Designing a minibinder against an ArsR family regulator

The target, a bacterial ArsR family regulatory protein from Thiotrichales: MSSITNFLKVISDKNRLIILYVLNKNTLCVCDIQKLISLTQGALSIQLKNLVTTGLLESFKQGKWVFYKLDKNIPKYQLNILNELFKQVDKDEEVQQIISRLEISEICKI

The starting design, an 87-residue minibinder: PPPLSPAARRRILRAALLEYFNYYELGEPPEEGRDTEEYREARRVLAAMSDEEIELMAAEFEREHPEEFRRIMRRLAREDRRARRAA

Predicted starting complex, target first:
């Protein structure tokens, strides 16, 4: 199975790309991520599992909560591609507006 | 597990993952969860994924729950064959 084409298919989804973008700068639980993405918790869990199984995210437990962050073992070429895409997301006003609302909301209460 | 045609395997794996996530992640029985917006959205998410994405998630499901995976896959394979013959 070509890992290159699988990687490209995985990152071509808008919701998965936004998730990766936010987790590049943050470690978040599912409820924090859900504030950014218009998905039910179940659908979001499926997206997060997909990203873990493809090697882009890792998860860990802290207390009763599961947290997600970018996987530390992402192949360098994949991380380079993601970083170039994130430079374009930096310029997306709709996405930046969504993220600024998260930073205004009280994330630490979750 | 019995061999499946590639097309049948793709249909069945998506159904198996939907059942797995609905039951193990959401705690709802499969029949009660099928009419909820949560169930329908999860179905749409899985339907939109590539076969490669589905195979990777199914492999993880099989590794974590091998007996449940085999049981679900065998039942769904029987149901799929019955549905194809009836059509």
């Amino acid at each position: 199975m070509s890992s290159i084409t699988n990687f490209l298919k995985v990152i071509s989804d808008k919701n998965r790309l936004i998730i990766l973008y936010v987790l590049n700068k943050n470690t978040l639980c599912v409820c924090d991520i859900q504030k950014l993405i218009s998905l039910t918790q179940g659908a979001l869990s499926i997206q997060l599992k997909n990203l873990v199984t493809t090697g882009l995210l890792e998860s860990f437990k802290q207390g009763k909560w599961v947290f997600y962050k970018l996987d530390k073992n992402i192949p360098k070429y994949q991380l380079n591609i993601l970083n170039e895409l994130f430079k374009q997301v930096d310029k997306d006003e709709e996405v930046q507006q969504i993220i600024s609302r998260l930073e205004i909301s009280e994330i630490c209460k979750i | 597990p019995p061999p499946l045609s590639p097309a049948a395997r793709r249909r069945i794996l998506r159904a198996a993952l939907l059942e797995y996530f609905n039951y193990y992640e959401l705690g709802e029985p499969p029949e009660e969860g099928r009419d909820t917006e949560e169930y329908r959205e999860a179905r749409r998410v899985l339907a939109a994924m590539s076969d490669e994405e589905i195979e990777l998630m199914a492999a993880e499901f099989e590794r974590e729950h091998p007996e449940e995976f085999r049981r679900i896959m065998r039942r769904l394979a029987r149901e799929d064959r019955r549905a194809r013959r009836a059509a």

The site runs from a target loop, S38 to T40, along a helical stretch that includes I46, K49, N50 and T53. Target N6, K9, V10 and R16 lie alongside. The binder approaches mainly with its second and third helices, and all mutations are in the binder. Every structure and effect described here comes from a computer model and remains unverified by experiment.

Round 1. After F21Y/L56F/M57G/E64M, how well does this binder bind? Prediction: probably far less well than before. Binder F21 and M57 originally flank target K49, E64 forms a salt bridge with it, and L56 touches target T54. The variant has no reliable placement. Glycine removes a side chain and tends to loosen helices, which may contribute, but the mutations cannot be judged separately.

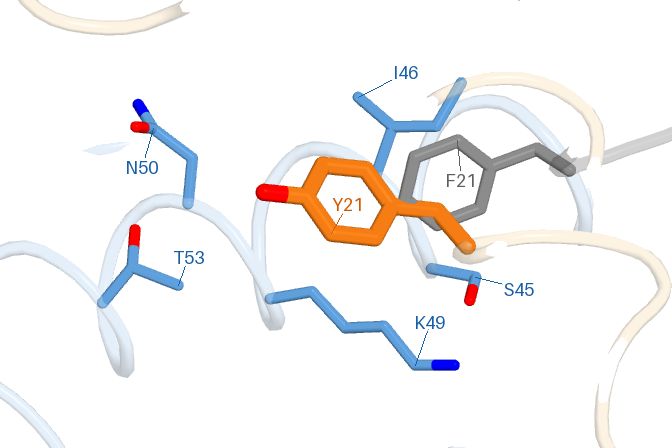
F21Y near target I46 and K49, with the old side chain gray, the new one orange and target residues blue. Each close-up shows one of several predicted models, with close polar atoms joined by dashes; a bond that most other predictions lack is treated as absent in the text.

Round 2. Is the V45N/M57W variant a stronger binder? Prediction: no, much weaker. Binder V45, in helix 2, rests against target I46 and Q47, while M57 lies along target K49, N50 and T53. The model cannot settle on a complex. Asparagine may be too polar for the first spot, or tryptophan too bulky for the second.

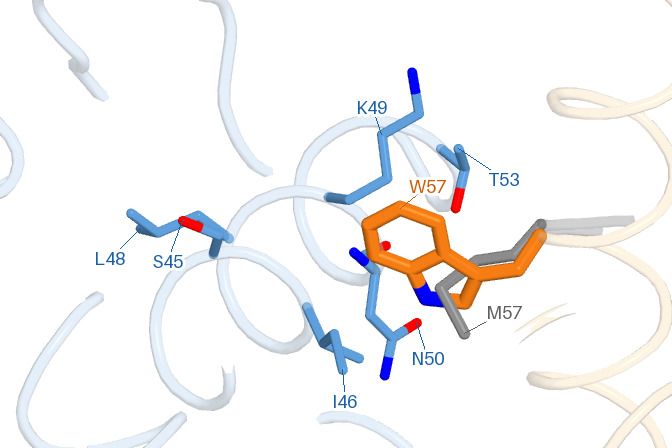
M57W near target K49, N50 and T53, with the variant laid onto the earlier design's pose.

Round 3. How does E41M/L46Y/L56R/E60D stack up against the best design so far? Prediction: far behind it. Binder E41 hydrogen-bonds to target T40, L46 meets target I46, and E60 pairs with target K49. No dependable pose remains. Methionine cannot replace those hydrogen bonds, aspartate shortens the reach to the lysine, and arginine puts a charge where L56 meets target T54. Any of these could matter.

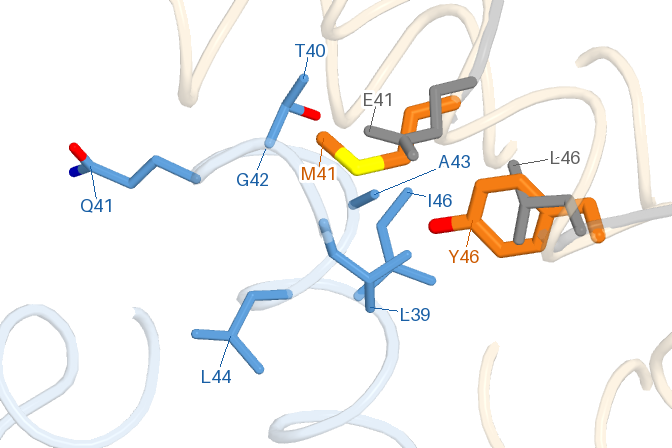
E41M and L46Y near target T40 and I46, overlaid on the earlier pose.

Round 4. Is L26P/T36E/L56E bad news for binding? Prediction: yes, binding suffers badly. Binder L26 sits in a loop against target G42, and T36 has no lasting contact. The variant's position is uncertain. Proline may distort the loop, or glutamate may be a poor substitute for leucine beside target T54. The starting design stays in place.

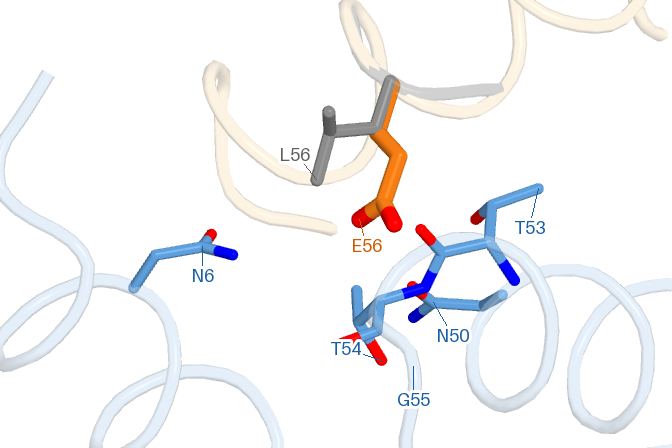
L56E near target T53 and T54, overlaid on the earlier pose.

Round 5. Does E28P/E60W bind the target less or more avidly than the best design so far? Prediction: more avidly. In helix 3, binder W60 gives up glutamate's salt bridge and lies against target K49 and T53. A broad ring can cover lysine's hydrocarbon stem and threonine's methyl group, which may explain the gain. Binder position 28 makes no steady contact either way, though proline could stiffen its loop. Both mutations are carried forward.

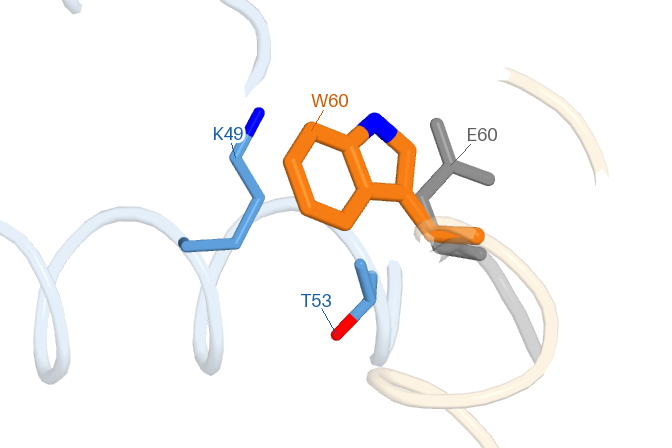
E60W beside target K49 and T53.

Round 6. After A42M/M49A/E52A/E53P, how well does this binder bind? Prediction: probably much less well. Binder E53 normally forms a salt bridge with target R16 and a hydrogen bond with N50. Binder M49 touches target I46 and N50, E52 touches target N6, and A42 grazes target I46. The variant finds no convincing pose. Proline removes the charge at 53 and may disturb helix 3, while the alanines strip away neighboring surface.

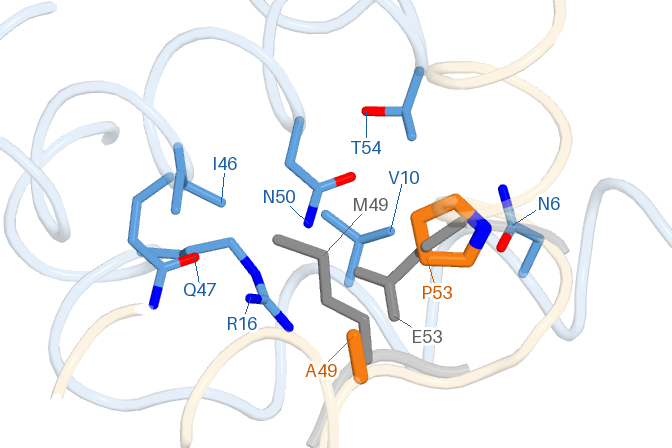
E53P and M49A near target R16, I46 and N50, overlaid on the earlier pose.

Round 7. Is E52Q/E53Q a stronger binder? Prediction: no, it is weaker. Glutamine keeps roughly glutamate's shape without its charge. Binder Q52 still touches target N6, and Q53 still touches target V10 and N50, but the salt bridge to R16 and hydrogen bond to N50 disappear. Binder E25 gains contact with target S45. This patch appears to favor negative charge, most visibly at 53.

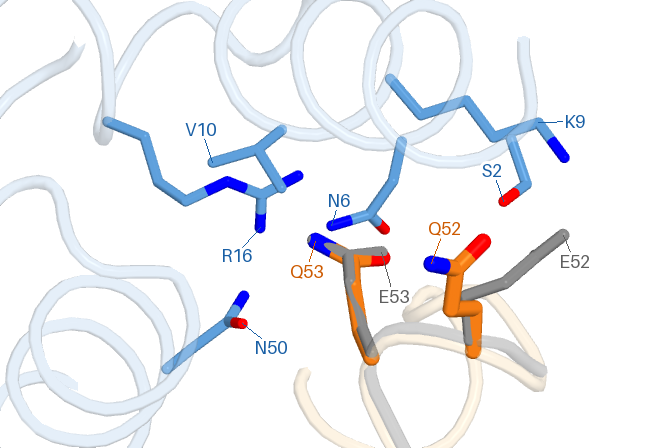
E53Q and E52Q near target N6, K9, R16 and N50.

Round 8. How does L26M/E38M/E41R/L46K compare with the best design so far? Prediction: well behind it, by a large margin. Binder E38 and E41 hydrogen-bond to the target backbone at G42 and T40, respectively. Neither methionine nor arginine is suited to accepting such bonds, and lysine brings a charge to the hydrophobic contact with target I46. These are only possible causes, since the model cannot place the variant with confidence.

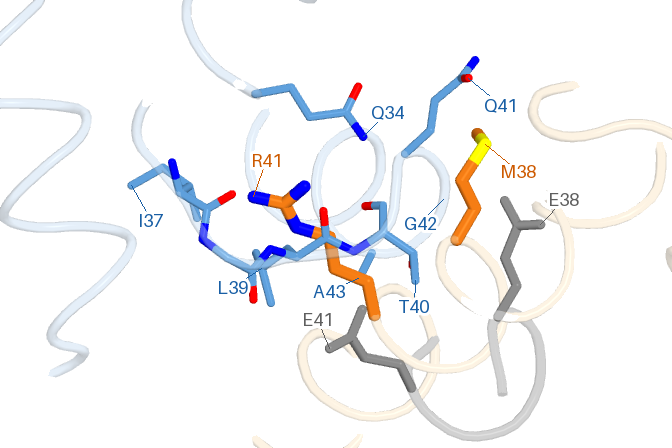
E41R and E38M near target T40 and G42, overlaid on the earlier pose.

Round 9. Is P30E/E38D/L56M/E68L bad news for binding? Prediction: no, good news, as binding rises. Binder D38 stays against target T40 but lacks the hydrogen bond to G42. Binder M56 touches target T53 and T54, as leucine did, and L26 shifts from target G42 to Q41. Positions 30 and 68 remain without steady contacts. The contacts do not explain the gain. All four mutations are kept.

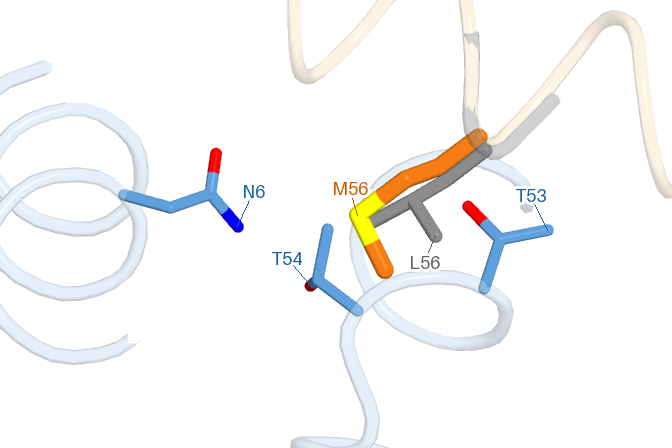
L56M beside target T53 and T54.

Round 10. Does F21Y/D38P/L46M bind less or more avidly than the best design so far? Prediction: far less avidly. Binder Y21 retains target I46 and K49 but loses phenylalanine's contact with S45. Binder P38 still meets target T40, and M46 still meets target I46. Such small changes hardly account for the drop, though the added hydroxyl may fit poorly or proline may alter helix 2.

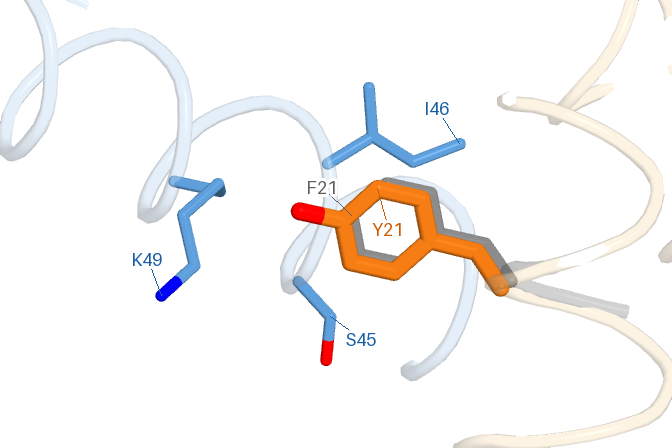
F21Y beside target S45, I46 and K49.

Round 11. After I12V/L26Q/M57L, how well does this binder bind? Prediction: probably about as well as before. Binder L57 touches only target K49, where methionine also reached I46 and N50. Binder Q26 keeps the contact with target Q41, and V12, like isoleucine, makes none. Binder E25 gains a hydrogen bond to target S45, while M49 loses target I46. Gains and losses may cancel, and the mutations are not adopted.

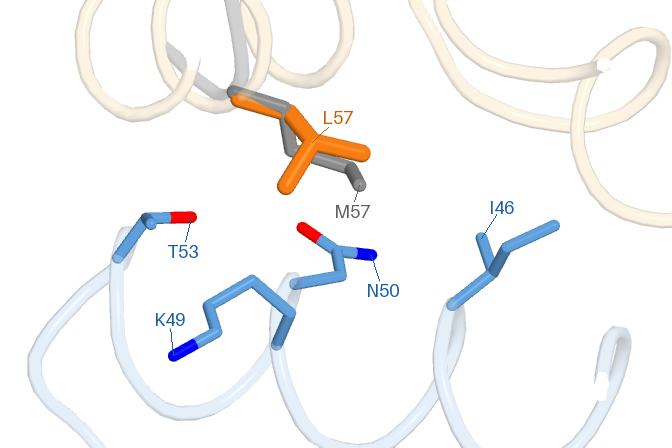
M57L near target I46, K49 and N50.

Round 12. Is N22H/D35G/M57L a stronger binder? Prediction: yes, stronger. Binder L57 again touches only target K49, and positions 22 and 35 make no steady contact before or after. Binder R34 now reaches target Q41 and V45 reaches target A43, while E41 loses a hydrogen bond to target T40 and M49 loses target I46. Glycine may let the loop before helix 2 settle differently. Given round 11, M57L alone is a doubtful explanation. All three are carried forward.

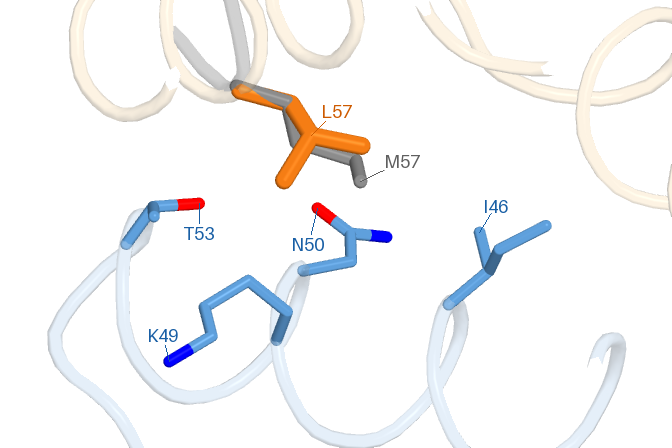
M57L with target K49, N50 and T53 nearby.

Round 13. How does Y20M/F21H stack up against the best design so far? Prediction: far behind it. Binder H21 makes hydrogen bonds to target S45 and the G42 backbone but loses phenylalanine's contact with K49, and binder L26 leaves target Q41. New hydrogen bonds may not repay the loss of a larger hydrophobic ring. Position 20 has no steady target contact, but replacing it could affect the binder's fold.

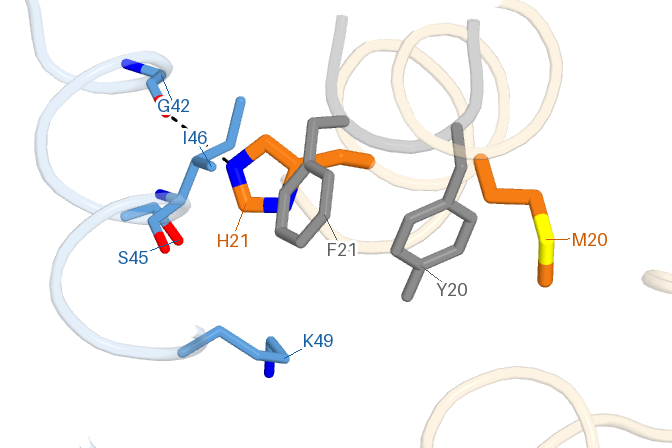
F21H and Y20M near target G42, S45, I46 and K49.

Round 14. Is D38E/M56L/W60E bad news for binding? Prediction: yes, binding falls sharply. All three restore starting residues. Binder E38 lacks the hydrogen bonds that D38 now makes to target T40 and G42, while L56 touches target T53 and T54. Binder E60 and E64 both form salt bridges with target K49, yet F21, R34 and V45 each lose contact area. The result supports the earlier substitutions as a group.

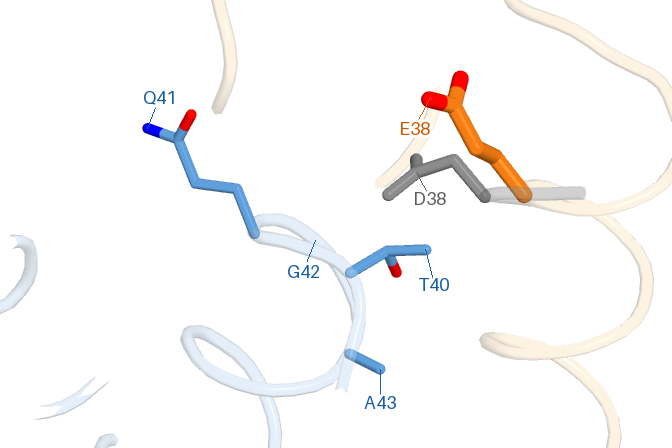
D38E beside target T40 and G42.

Round 15. Does L46I/M49Q bind less or more avidly than the best design so far? Prediction: less avidly. The binder's new isoleucine still meets target I46. Binder Q49, however, only brushes target R16, I46, Q47 and N50, where methionine rested against N50. Among other shifts, binder D38 loses its hydrogen bond to target T40 while E41 gains one. A polar amide may fill this space less well than methionine.

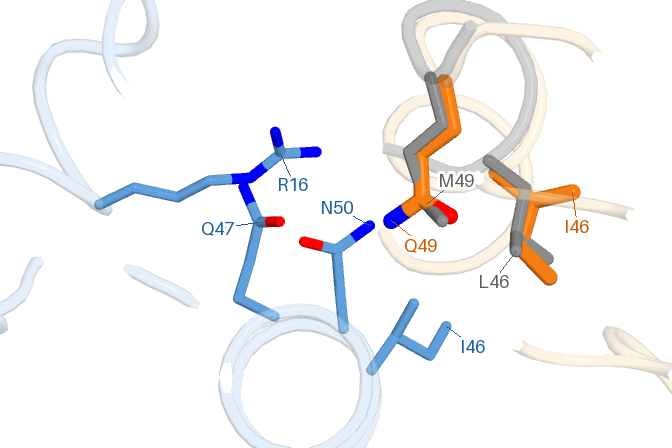
M49Q and L46I near target R16, I46, Q47 and N50.

Round 16. After V45Y/M49W/S50N, how well does this binder bind? Prediction: probably far less well. Binder V45 nestles against target A43, I46 and Q47, M49 meets target N50, and S50 skims target N6 and K9. No trustworthy complex emerges. Two large rings may simply crowd the center of the interface.

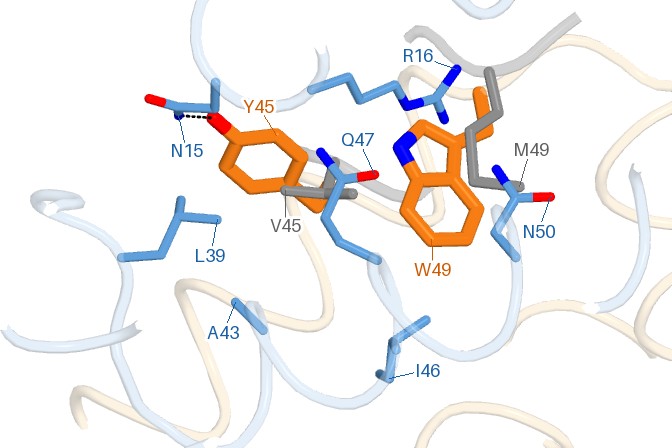
V45Y and M49W near target I46, Q47 and N50, overlaid on the earlier pose.

Round 17. Is F21W/E41Q a stronger binder? Prediction: no, it binds about as well. Binder W21 preserves contact with target S45, I46 and K49 and adds a hydrogen bond to S45. Binder Q41 hydrogen-bonds to the target T40 backbone but loses glutamate's contacts with L39 and A43. Both look tolerable together, and neither is kept.

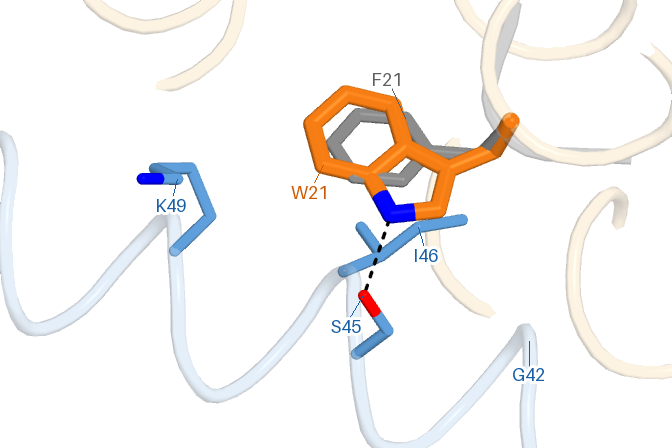
F21W beside target S45, I46 and K49.

The best design overall comes from round 12 and carries N22H/E28P/P30E/D35G/E38D/L56M/M57L/E60W/E68L. It has a confidently modelled interface and is predicted to bind far better than the start.

Its sequence: PPPLSPAARRRILRAALLEYFHYYELGPPEEEGRGTEDYREARRVLAAMSDEEIEMLAAWFEREHPELFRRIMRRLAREDRRARRAA

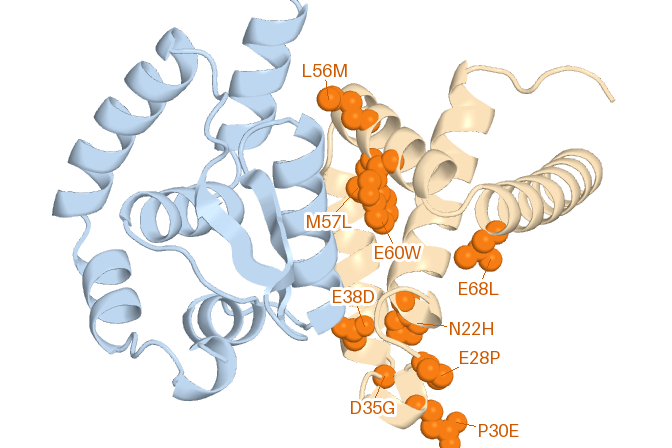
The final complex, with the target pale blue, the binder pale orange and side chains that differ from the start as orange spheres.

What does this target want from a binder? Since every round combines mutations, preferences at single positions are inferences. The predictions favor a hydrophobic center: a large, mostly nonpolar ring at binder 21 over target S45, I46 and K49, compact V45 and L46 around target I46, and M49 against target N50. Along helix 3, they favor methionine at 56, leucine or methionine at 57 and tryptophan at 60, covering target K49, T53 and T54.

At the edges, they favor binder E52 and E53 facing target K9 and R16, aspartate at 38 beside target T40 and G42, and glutamate or glutamine at 41. They weigh against neutralizing the 52/53 pair, tyrosine or histidine at 21, bulky rings at 45 and 49, charges at 46 or 56, and proline at interface positions. Extra hydrogen bonds or salt bridges do not by themselves ensure better predicted binding.